# Side-chain replacements in a minibinder against RelE

The target was the addiction module toxin RelE, from Pseudomonadota.

Target sequence: MEYDIMHIDVHQHAKQDLSQLWTDNPKAAASVEVVLEQLAADPKVIDKLTTHGDNTVGKNLINVKSWQRVRGIADLWRFRILETPATTYRIIYGYHWQTRQLCVFAVVEKETYDYDNLESSINKRILADWRDL

Starting binder sequence: SVAKYKTRKKYLKELGEEVIAEYPDFTEAIKEFNEVVKEFDDALENGSSDEKFEEILRKLVSVVAKLVTLKRERQ

A model of the two together, with the target as the first chain:
Amino acid sequence: MEYDIMHIDVHQHAKQDLSQLWTDNPKAAASVEVVLEQLAADPKVIDKLTTHGDNTVGKNLINVKSWQRVRGIADLWRFRILETPATTYRIIYGYHWQTRQLCVFAVVEKETYDYDNLESSINKRILADWRDL
Amino acid sequence: SVAKYKTRKKYLKELGEEVIAEYPDFTEAIKEFNEVVKEFDDALENGSSDEKFEEILRKLVSVVAKLVTLKRERQ
Repeated sequence: MEYDIMHIDVHQHAKQDLSQLWTDNPKAAASVEVVLEQLAADPKVIDKLTTHGDNTVGKNLINVKSWQRVRGIADLWRFRILETPATTYRIIYGYHWQTRQLCVFAVVEKETYDYDNLESSINKRILADWRDL
Repeated sequence: SVAKYKTRKKYLKELGEEVIAEYPDFTEAIKEFNEVVKEFDDALENGSSDEKFEEILRKLVSVVAKLVTLKRERQ
């Protein structure tokens, strides 16, 4: 068991999304990797990722929104990284208040991803992965 | 294939070098960055395993993130 304790976990399916992003847009992937590392080291990460609006992690600007469509059944959120090659992507994550655990479930492209289509394979995956925490 | 590791190294290195060019006095982090880049280049010459490349690239992400954080603190 690896003992590196992070403030934010990355689900295996999200790791696969990130691996694909390295193929599709490596500049965006590098930016996402750096921001995830900075979030893992940030003692205020829970507050930053569960508060709507603009914030900073390291030098990078992020914007946080809750996923309103699933409110009541899942505590899911997204952030985007501003002023970088990753700006057209969204990092989908969840927060479990009882365990105080953050987990990234997906990396998606804004133009092709639909928050409102709960029947899509990607949204079914995200919701199932959140429930399995 | 080695090509995916070279791509990741290239873009992570570029991000780190942008900080180093602006703040050449981050001496300890720059030393660490250079050591990780050398470790990658040595692994490439030696034909190392996927696991070794993945380990080195995690180190590179870590030191680039440290450089970016140091830049933020300076501003």

All structures and binding effects described here came from computation rather than measurement.

## Trial 1: Valine in place of Ala65, leucine in place of Val68

These two replacements in binder helix 3 weakened predicted affinity. Ala65 had rested against target Gln38, and valine also reached Val34 and Glu37. Leu68, like the valine before it, only grazed the target. Elsewhere, binder Lys71 met target Lys59, while binder Val61 left target Glu33. The added bulk apparently rearranged the packing without improving it, and the starting design remained the current lead.

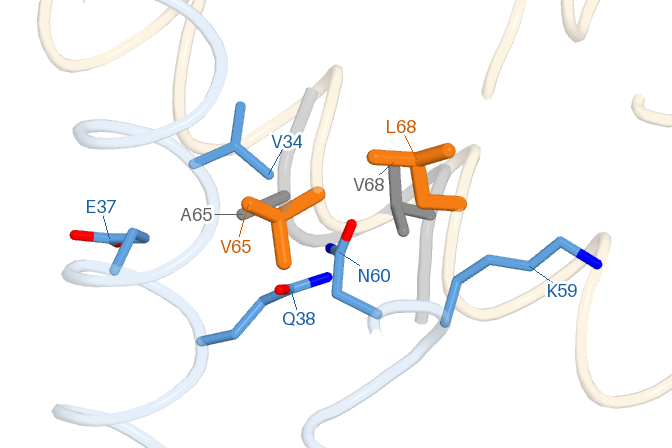
Valine in place of Ala65 and leucine in place of Val68, with old side chains gray, new ones orange and target Val34, Glu37, Gln38, Lys59 and Asn60 blue. These views use one predicted model apiece and draw its polar contacts as dashes; the text counts only contacts that most of the models share.

## Trial 2: Glutamate in place of Leu12

With glutamate at this helix 1 position, the modelled complex seemed far more loosely bound. Leu12 had lain against target Trp22 and Ala30, and the variant could not be placed reliably. Burying a carboxylate on such a nonpolar patch would cost it its hydration, a likely reason for the loss. Leucine stayed.

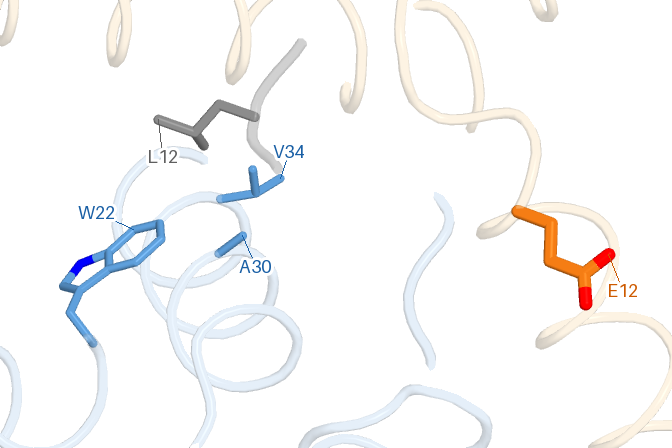
Glutamate in place of Leu12, laid onto the earlier pose beside target Trp22, Ala30 and Val34.

## Trial 3: Glutamate in place of Arg8, glycine in place of Leu15

This helix 1 pair pushed predicted binding sharply downward. Arg8 had leaned on target Trp22 and Leu15 on target Ala30, but the variant had no dependable binding position. Glutamate reversed a charge, while glycine removed a side chain and may have loosened the helix. Either could have been responsible, and neither was kept.

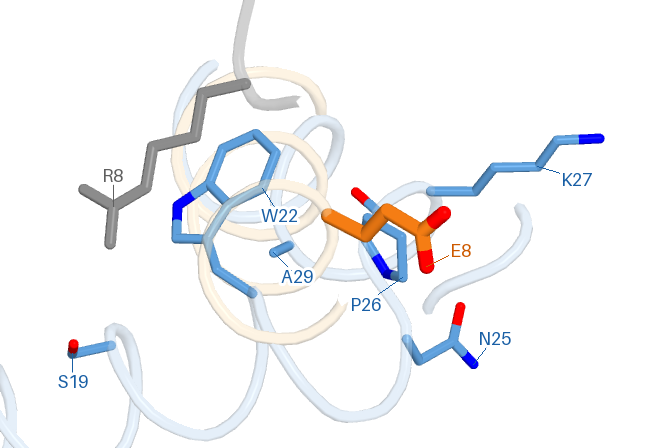
Glutamate in place of Arg8, laid onto the earlier pose near target Ser19, Trp22 and Pro26.

## Trial 4: Glutamine in place of Tyr11, valine in place of Leu15

Together, these replacements greatly weakened predicted affinity. In helix 1, Tyr11 had covered target Pro26 and Lys27, with Leu15 on target Ala30 a turn away. The variant's placement was uncertain, perhaps because both new side chains offered less nonpolar surface. The current lead was unchanged.

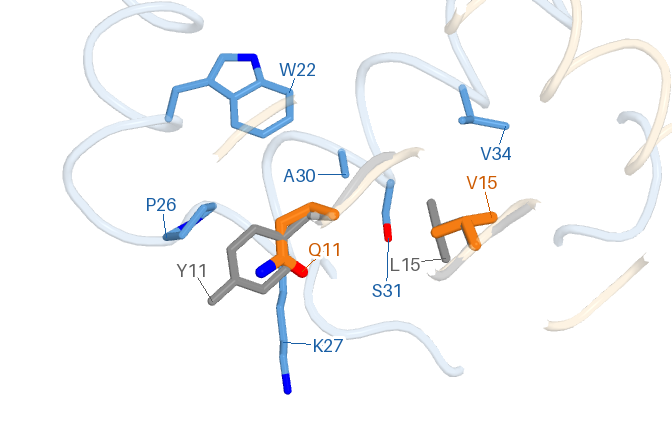
Glutamine in place of Tyr11 and valine in place of Leu15, laid onto the earlier pose near target Pro26, Lys27 and Ala30.

## Trial 5: Threonine in place of Leu15, tyrosine in place of Arg72

With this pair, the modelled complex seemed more loosely bound. The shorter, more polar Thr15 only brushed target Ala30. In helix 3, Tyr72 kept arginine's contact with target Lys59 and added Asn60. A loss at position 15 might have outweighed that addition, but the effects were not separated. Both replacements were dropped.

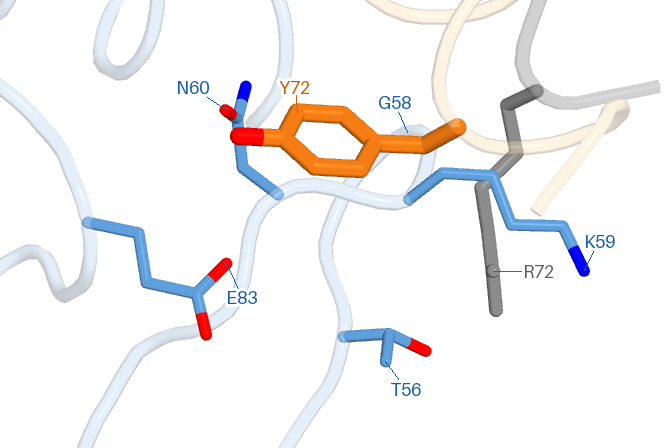
Tyrosine in place of Arg72, near target Gly58, Lys59 and Asn60.

## Trial 6: Leucine in place of Arg72

Leucine here pushed predicted binding sharply upward. Arg72 had lain against Lys59 in a target loop, whereas leucine settled against target Gly58 and Leu61, and binder Val68 closed onto target Val34. The gain plausibly came from better nonpolar packing and from removing a positive charge beside a lysine. This variant became the current lead, and Leu72 was carried forward.

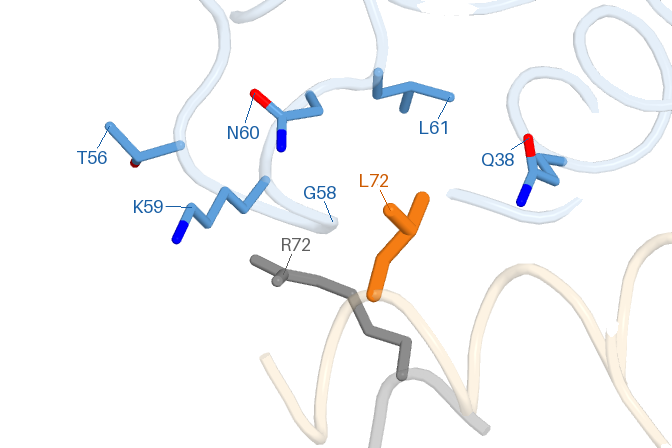
Leucine in place of Arg72, near target Gly58, Lys59 and Leu61.

## Trial 7: Aspartate in place of Arg8, phenylalanine in place of Leu12

These helix 1 replacements greatly weakened predicted affinity relative to the new lead. Both original residues had touched target Trp22, and Leu12 also target Ala30. No reliable arrangement emerged for the variant. Short, acidic aspartate may have covered the indole poorly, or phenylalanine may have been too bulky. Neither was retained.

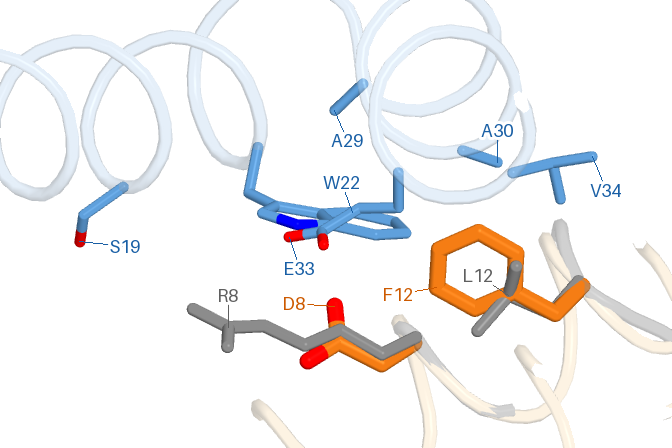
Aspartate in place of Arg8 and phenylalanine in place of Leu12, laid onto the earlier pose near target Trp22 and Ala30.

## Trial 8: Methionine in place of Arg8

With methionine, the modelled complex seemed far more loosely bound. Met8 still touched target Trp22, and binder Thr7 reached target Pro26. In helix 3, however, Val68 left target Val34, and Leu72 exchanged target Leu61 for Lys59. Arginine can lay its cationic group over an aromatic ring, so a purely nonpolar contact may have been a poor substitute. Arg8 stayed.

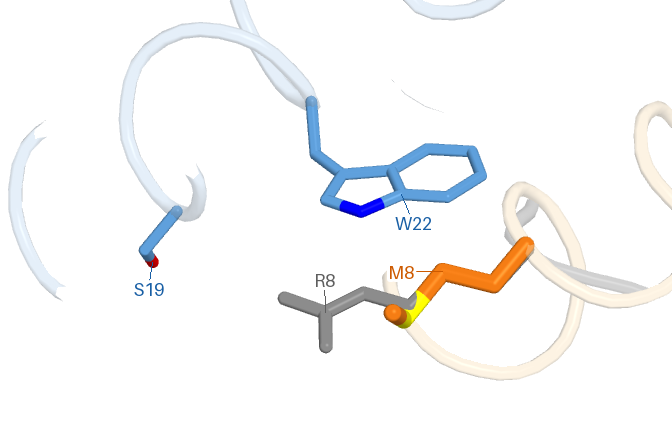
Methionine in place of Arg8, beside target Ser19 and Trp22.

## Trial 9: Aspartate in place of Val64

This helix 3 replacement pushed predicted binding downward. Aspartate remained against target Val34, as valine had been, and binder Leu72 picked up target Lys59. Although the contact survived, it now set a charge against a hydrocarbon side chain, probably an unfavorable match. Val64 was retained.

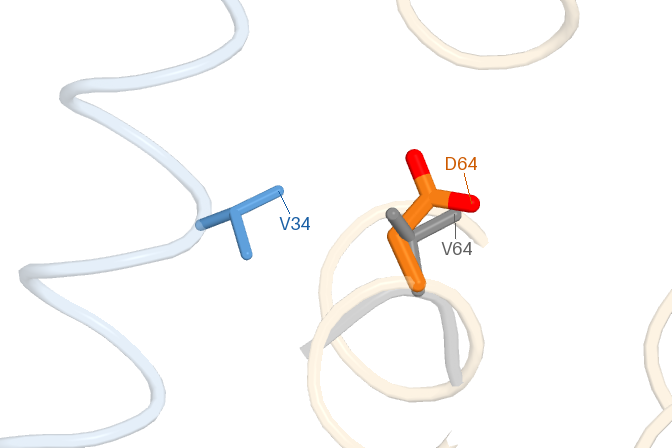
Aspartate in place of Val64, beside target Val34.

## Trial 10: Glutamate in place of Arg8, alanine in place of Val64

The combination greatly weakened predicted affinity. Glu8 stayed on target Trp22 but lacked arginine's positive charge, and the small Ala64 scarcely reached target Val34. Binder Thr7 gained target Pro26, while binder Leu72 shifted from target Leu61 to Lys59. Either replacement could have contributed, and the current lead stood.

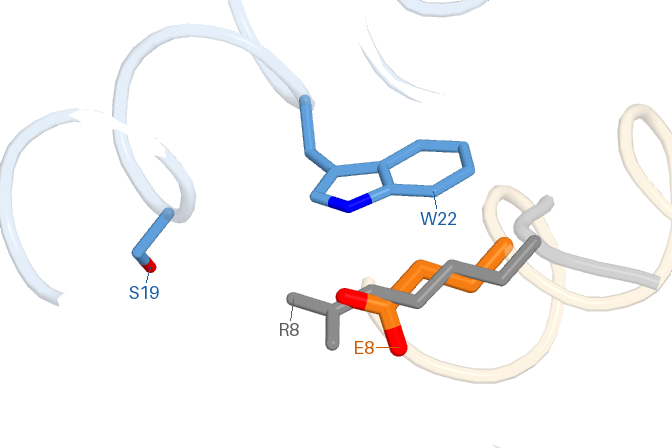
Glutamate in place of Arg8, beside target Ser19 and Trp22.

## Trial 11: Isoleucine in place of Tyr11

With isoleucine, the modelled complex seemed far more loosely bound. Ile11 kept tyrosine's contacts with target Pro26 and Lys27 and added Trp22. Hydrogen bonds also appeared from binder Arg8 to target Ser19 and from binder Ser62 to target Glu37. Yet binder Val64 and Val68 both left target Val34, and binder Leu72 traded target Leu61 for Lys59. A change in helix 1 thus appeared to cost more in helix 3 packing than the new contacts repaid. Tyrosine stayed.

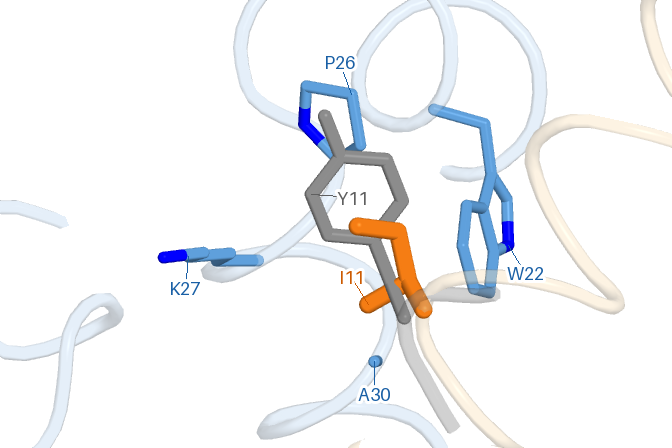
Isoleucine in place of Tyr11, near target Trp22, Pro26, Lys27 and Ala30.

## Trial 12: Glutamine in place of Arg8

Glutamine moved predicted binding downward. It preserved the contact with target Trp22, and a salt bridge formed between binder Arg58 and target Glu33. The contacts alone did not explain the decline, though it again suggested a preference for arginine beside the indole. The replacement was set aside.

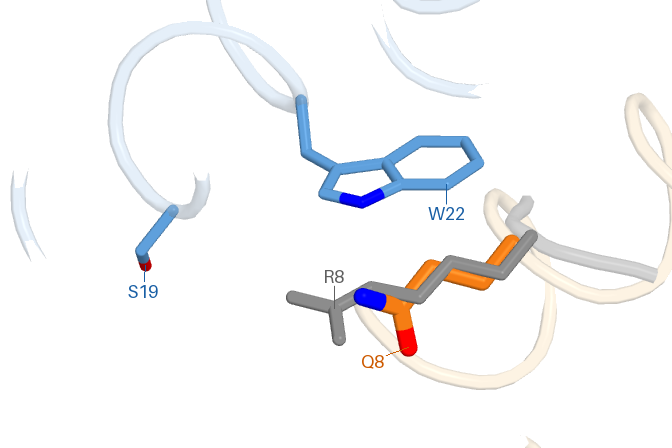
Glutamine in place of Arg8, beside target Ser19 and Trp22.

## Trial 13: Isoleucine in place of Val68, alanine in place of Leu72

These helix 3 replacements greatly weakened predicted affinity. Val68 had sat against target Val34, but isoleucine made only glancing contacts. Ala72 touched target Gly58 and Lys59 without reaching Leu61. Binder Val64 also lost target Val34, and binder Lys71 came against the like-charged target Lys59. Poorer packing and repulsion were both plausible causes, and the pair was discarded.

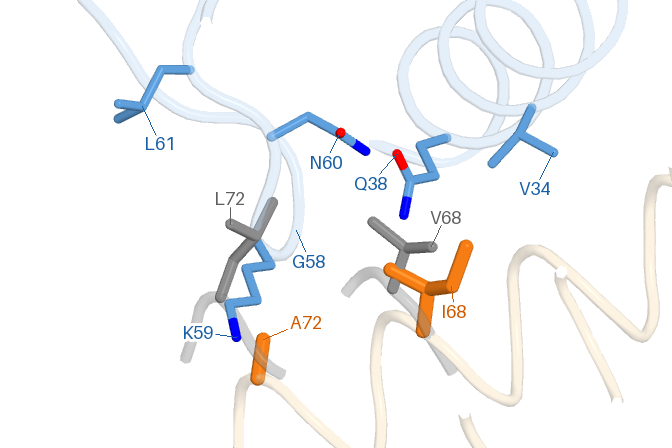
Isoleucine in place of Val68 and alanine in place of Leu72, near target Val34, Gly58, Lys59 and Leu61.

## Trial 14: Alanine in place of Gln75

With alanine at the binder's C-terminus, the modelled complex seemed more loosely bound. Gln75 had only skimmed target Lys59, and alanine made no lasting target contact, while binder Leu72 gained that lysine. Such small changes did not clearly account for the result. Gln75 stayed.

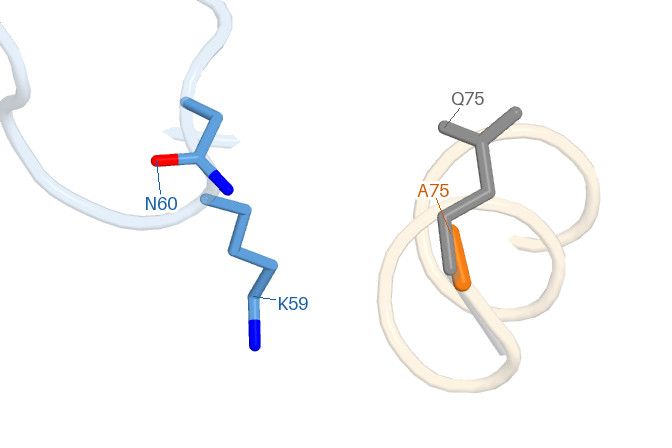
Alanine in place of Gln75, near target Lys59 and Asn60.

## Trial 15: Arginine in place of Tyr11

Arginine drove predicted binding steeply downward. Tyrosine had rested on target Pro26 and Lys27, and the variant could not be positioned with confidence. Aromatic rings pack well against proline, so losing the ring may have mattered, as may adding a positive charge near lysine. The current lead kept Tyr11.

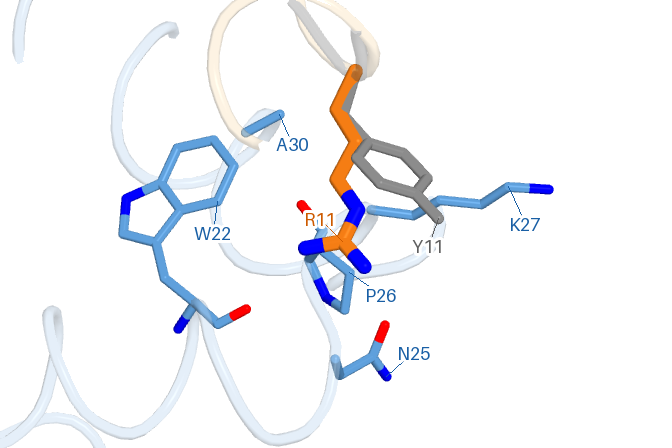
Arginine in place of Tyr11, laid onto the earlier pose near target Trp22, Pro26 and Lys27.

## Trial 16: Serine in place of Ala65

This helix 3 replacement greatly weakened predicted affinity. Ala65 lay against target Glu37 in the current lead, and serine did the same, so the contacts offered no explanation. A partly buried hydroxyl without a partner, or serine's lower helix propensity, might have contributed. Alanine was retained.

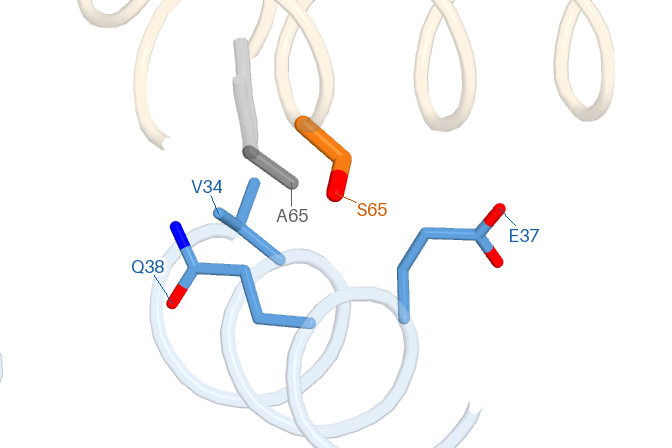
Serine in place of Ala65, near target Val34, Glu37 and Gln38.

## Trial 17: Isoleucine in place of Leu15, serine in place of Val68

With these replacements, the modelled complex seemed more tightly bound. In the current lead, Leu15 and Val68 had both touched target Val34. Ile15 instead met target Ala30, while Ser68 lay against target Lys59, formed a backbone-to-backbone hydrogen bond with it, and made a backbone-mediated hydrogen bond to target Gln38. Binder Thr7, Val19 and Ala65 gained target Pro26, Lys59 and Gln38, respectively, although binder Leu72 lost target Leu61.

The smaller serine may have let helix 3 approach the target loop, but neither replacement was tested alone. Both were carried forward.

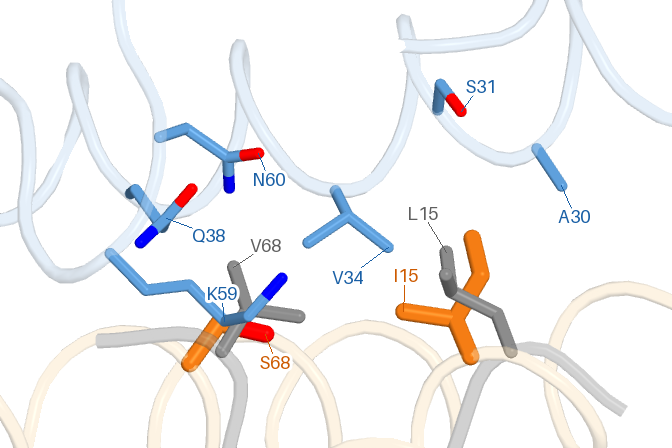
Isoleucine in place of Leu15 and serine in place of Val68, near target Ala30, Val34, Gln38 and Lys59.

## The final design

The best design overall carried isoleucine in place of Leu15, serine in place of Val68 and leucine in place of Arg72. It was predicted to bind far better than the starting design, and its interface was modelled with confidence.

Final binder sequence: SVAKYKTRKKYLKEIGEEVIAEYPDFTEAIKEFNEVVKEFDDALENGSSDEKFEEILRKLVSVVAKLSTLKLERQ

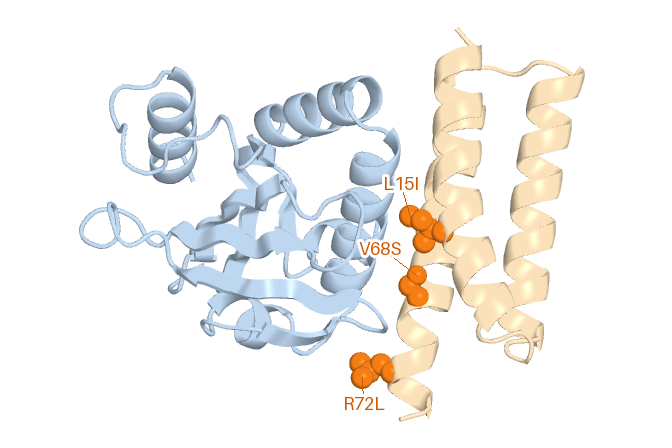
The whole final complex, with the target pale blue, the binder pale orange and side chains that differ from the start as orange spheres.

## What RelE wanted from a binder

On binder helix 1, the predictions favored arginine at position 8 against target Trp22, tyrosine at 11 over target Pro26 and Lys27, and leucine at 12 against target Trp22 and Ala30. Position 15 suited a sizeable aliphatic residue, finally isoleucine, near target Ala30. Binder Thr7 and Val19 extended this face to target Pro26 and Lys59.

On helix 3, they favored valine at 64 against target Val34 and alanine at 65 beside target Glu37 and Gln38. Binder Val61 also touched target Glu37, and binder Thr69 hydrogen-bonded to target Gln38, though neither was varied. Serine at 68, with its backbone hydrogen bonding, was favored in company with Ile15. The clearest single gain came from leucine in place of Arg72, beside target Gly58.

The predictions disfavored acidic residues against the target's nonpolar patches, every tested replacement of binder Arg8 or Tyr11, serine at 65 and alanine at 75. Positive charge near target Lys59 also appeared unhelpful. Several variants gained contacts yet lost predicted affinity, so a new contact was best judged by its chemistry and by what happened across the rest of the interface.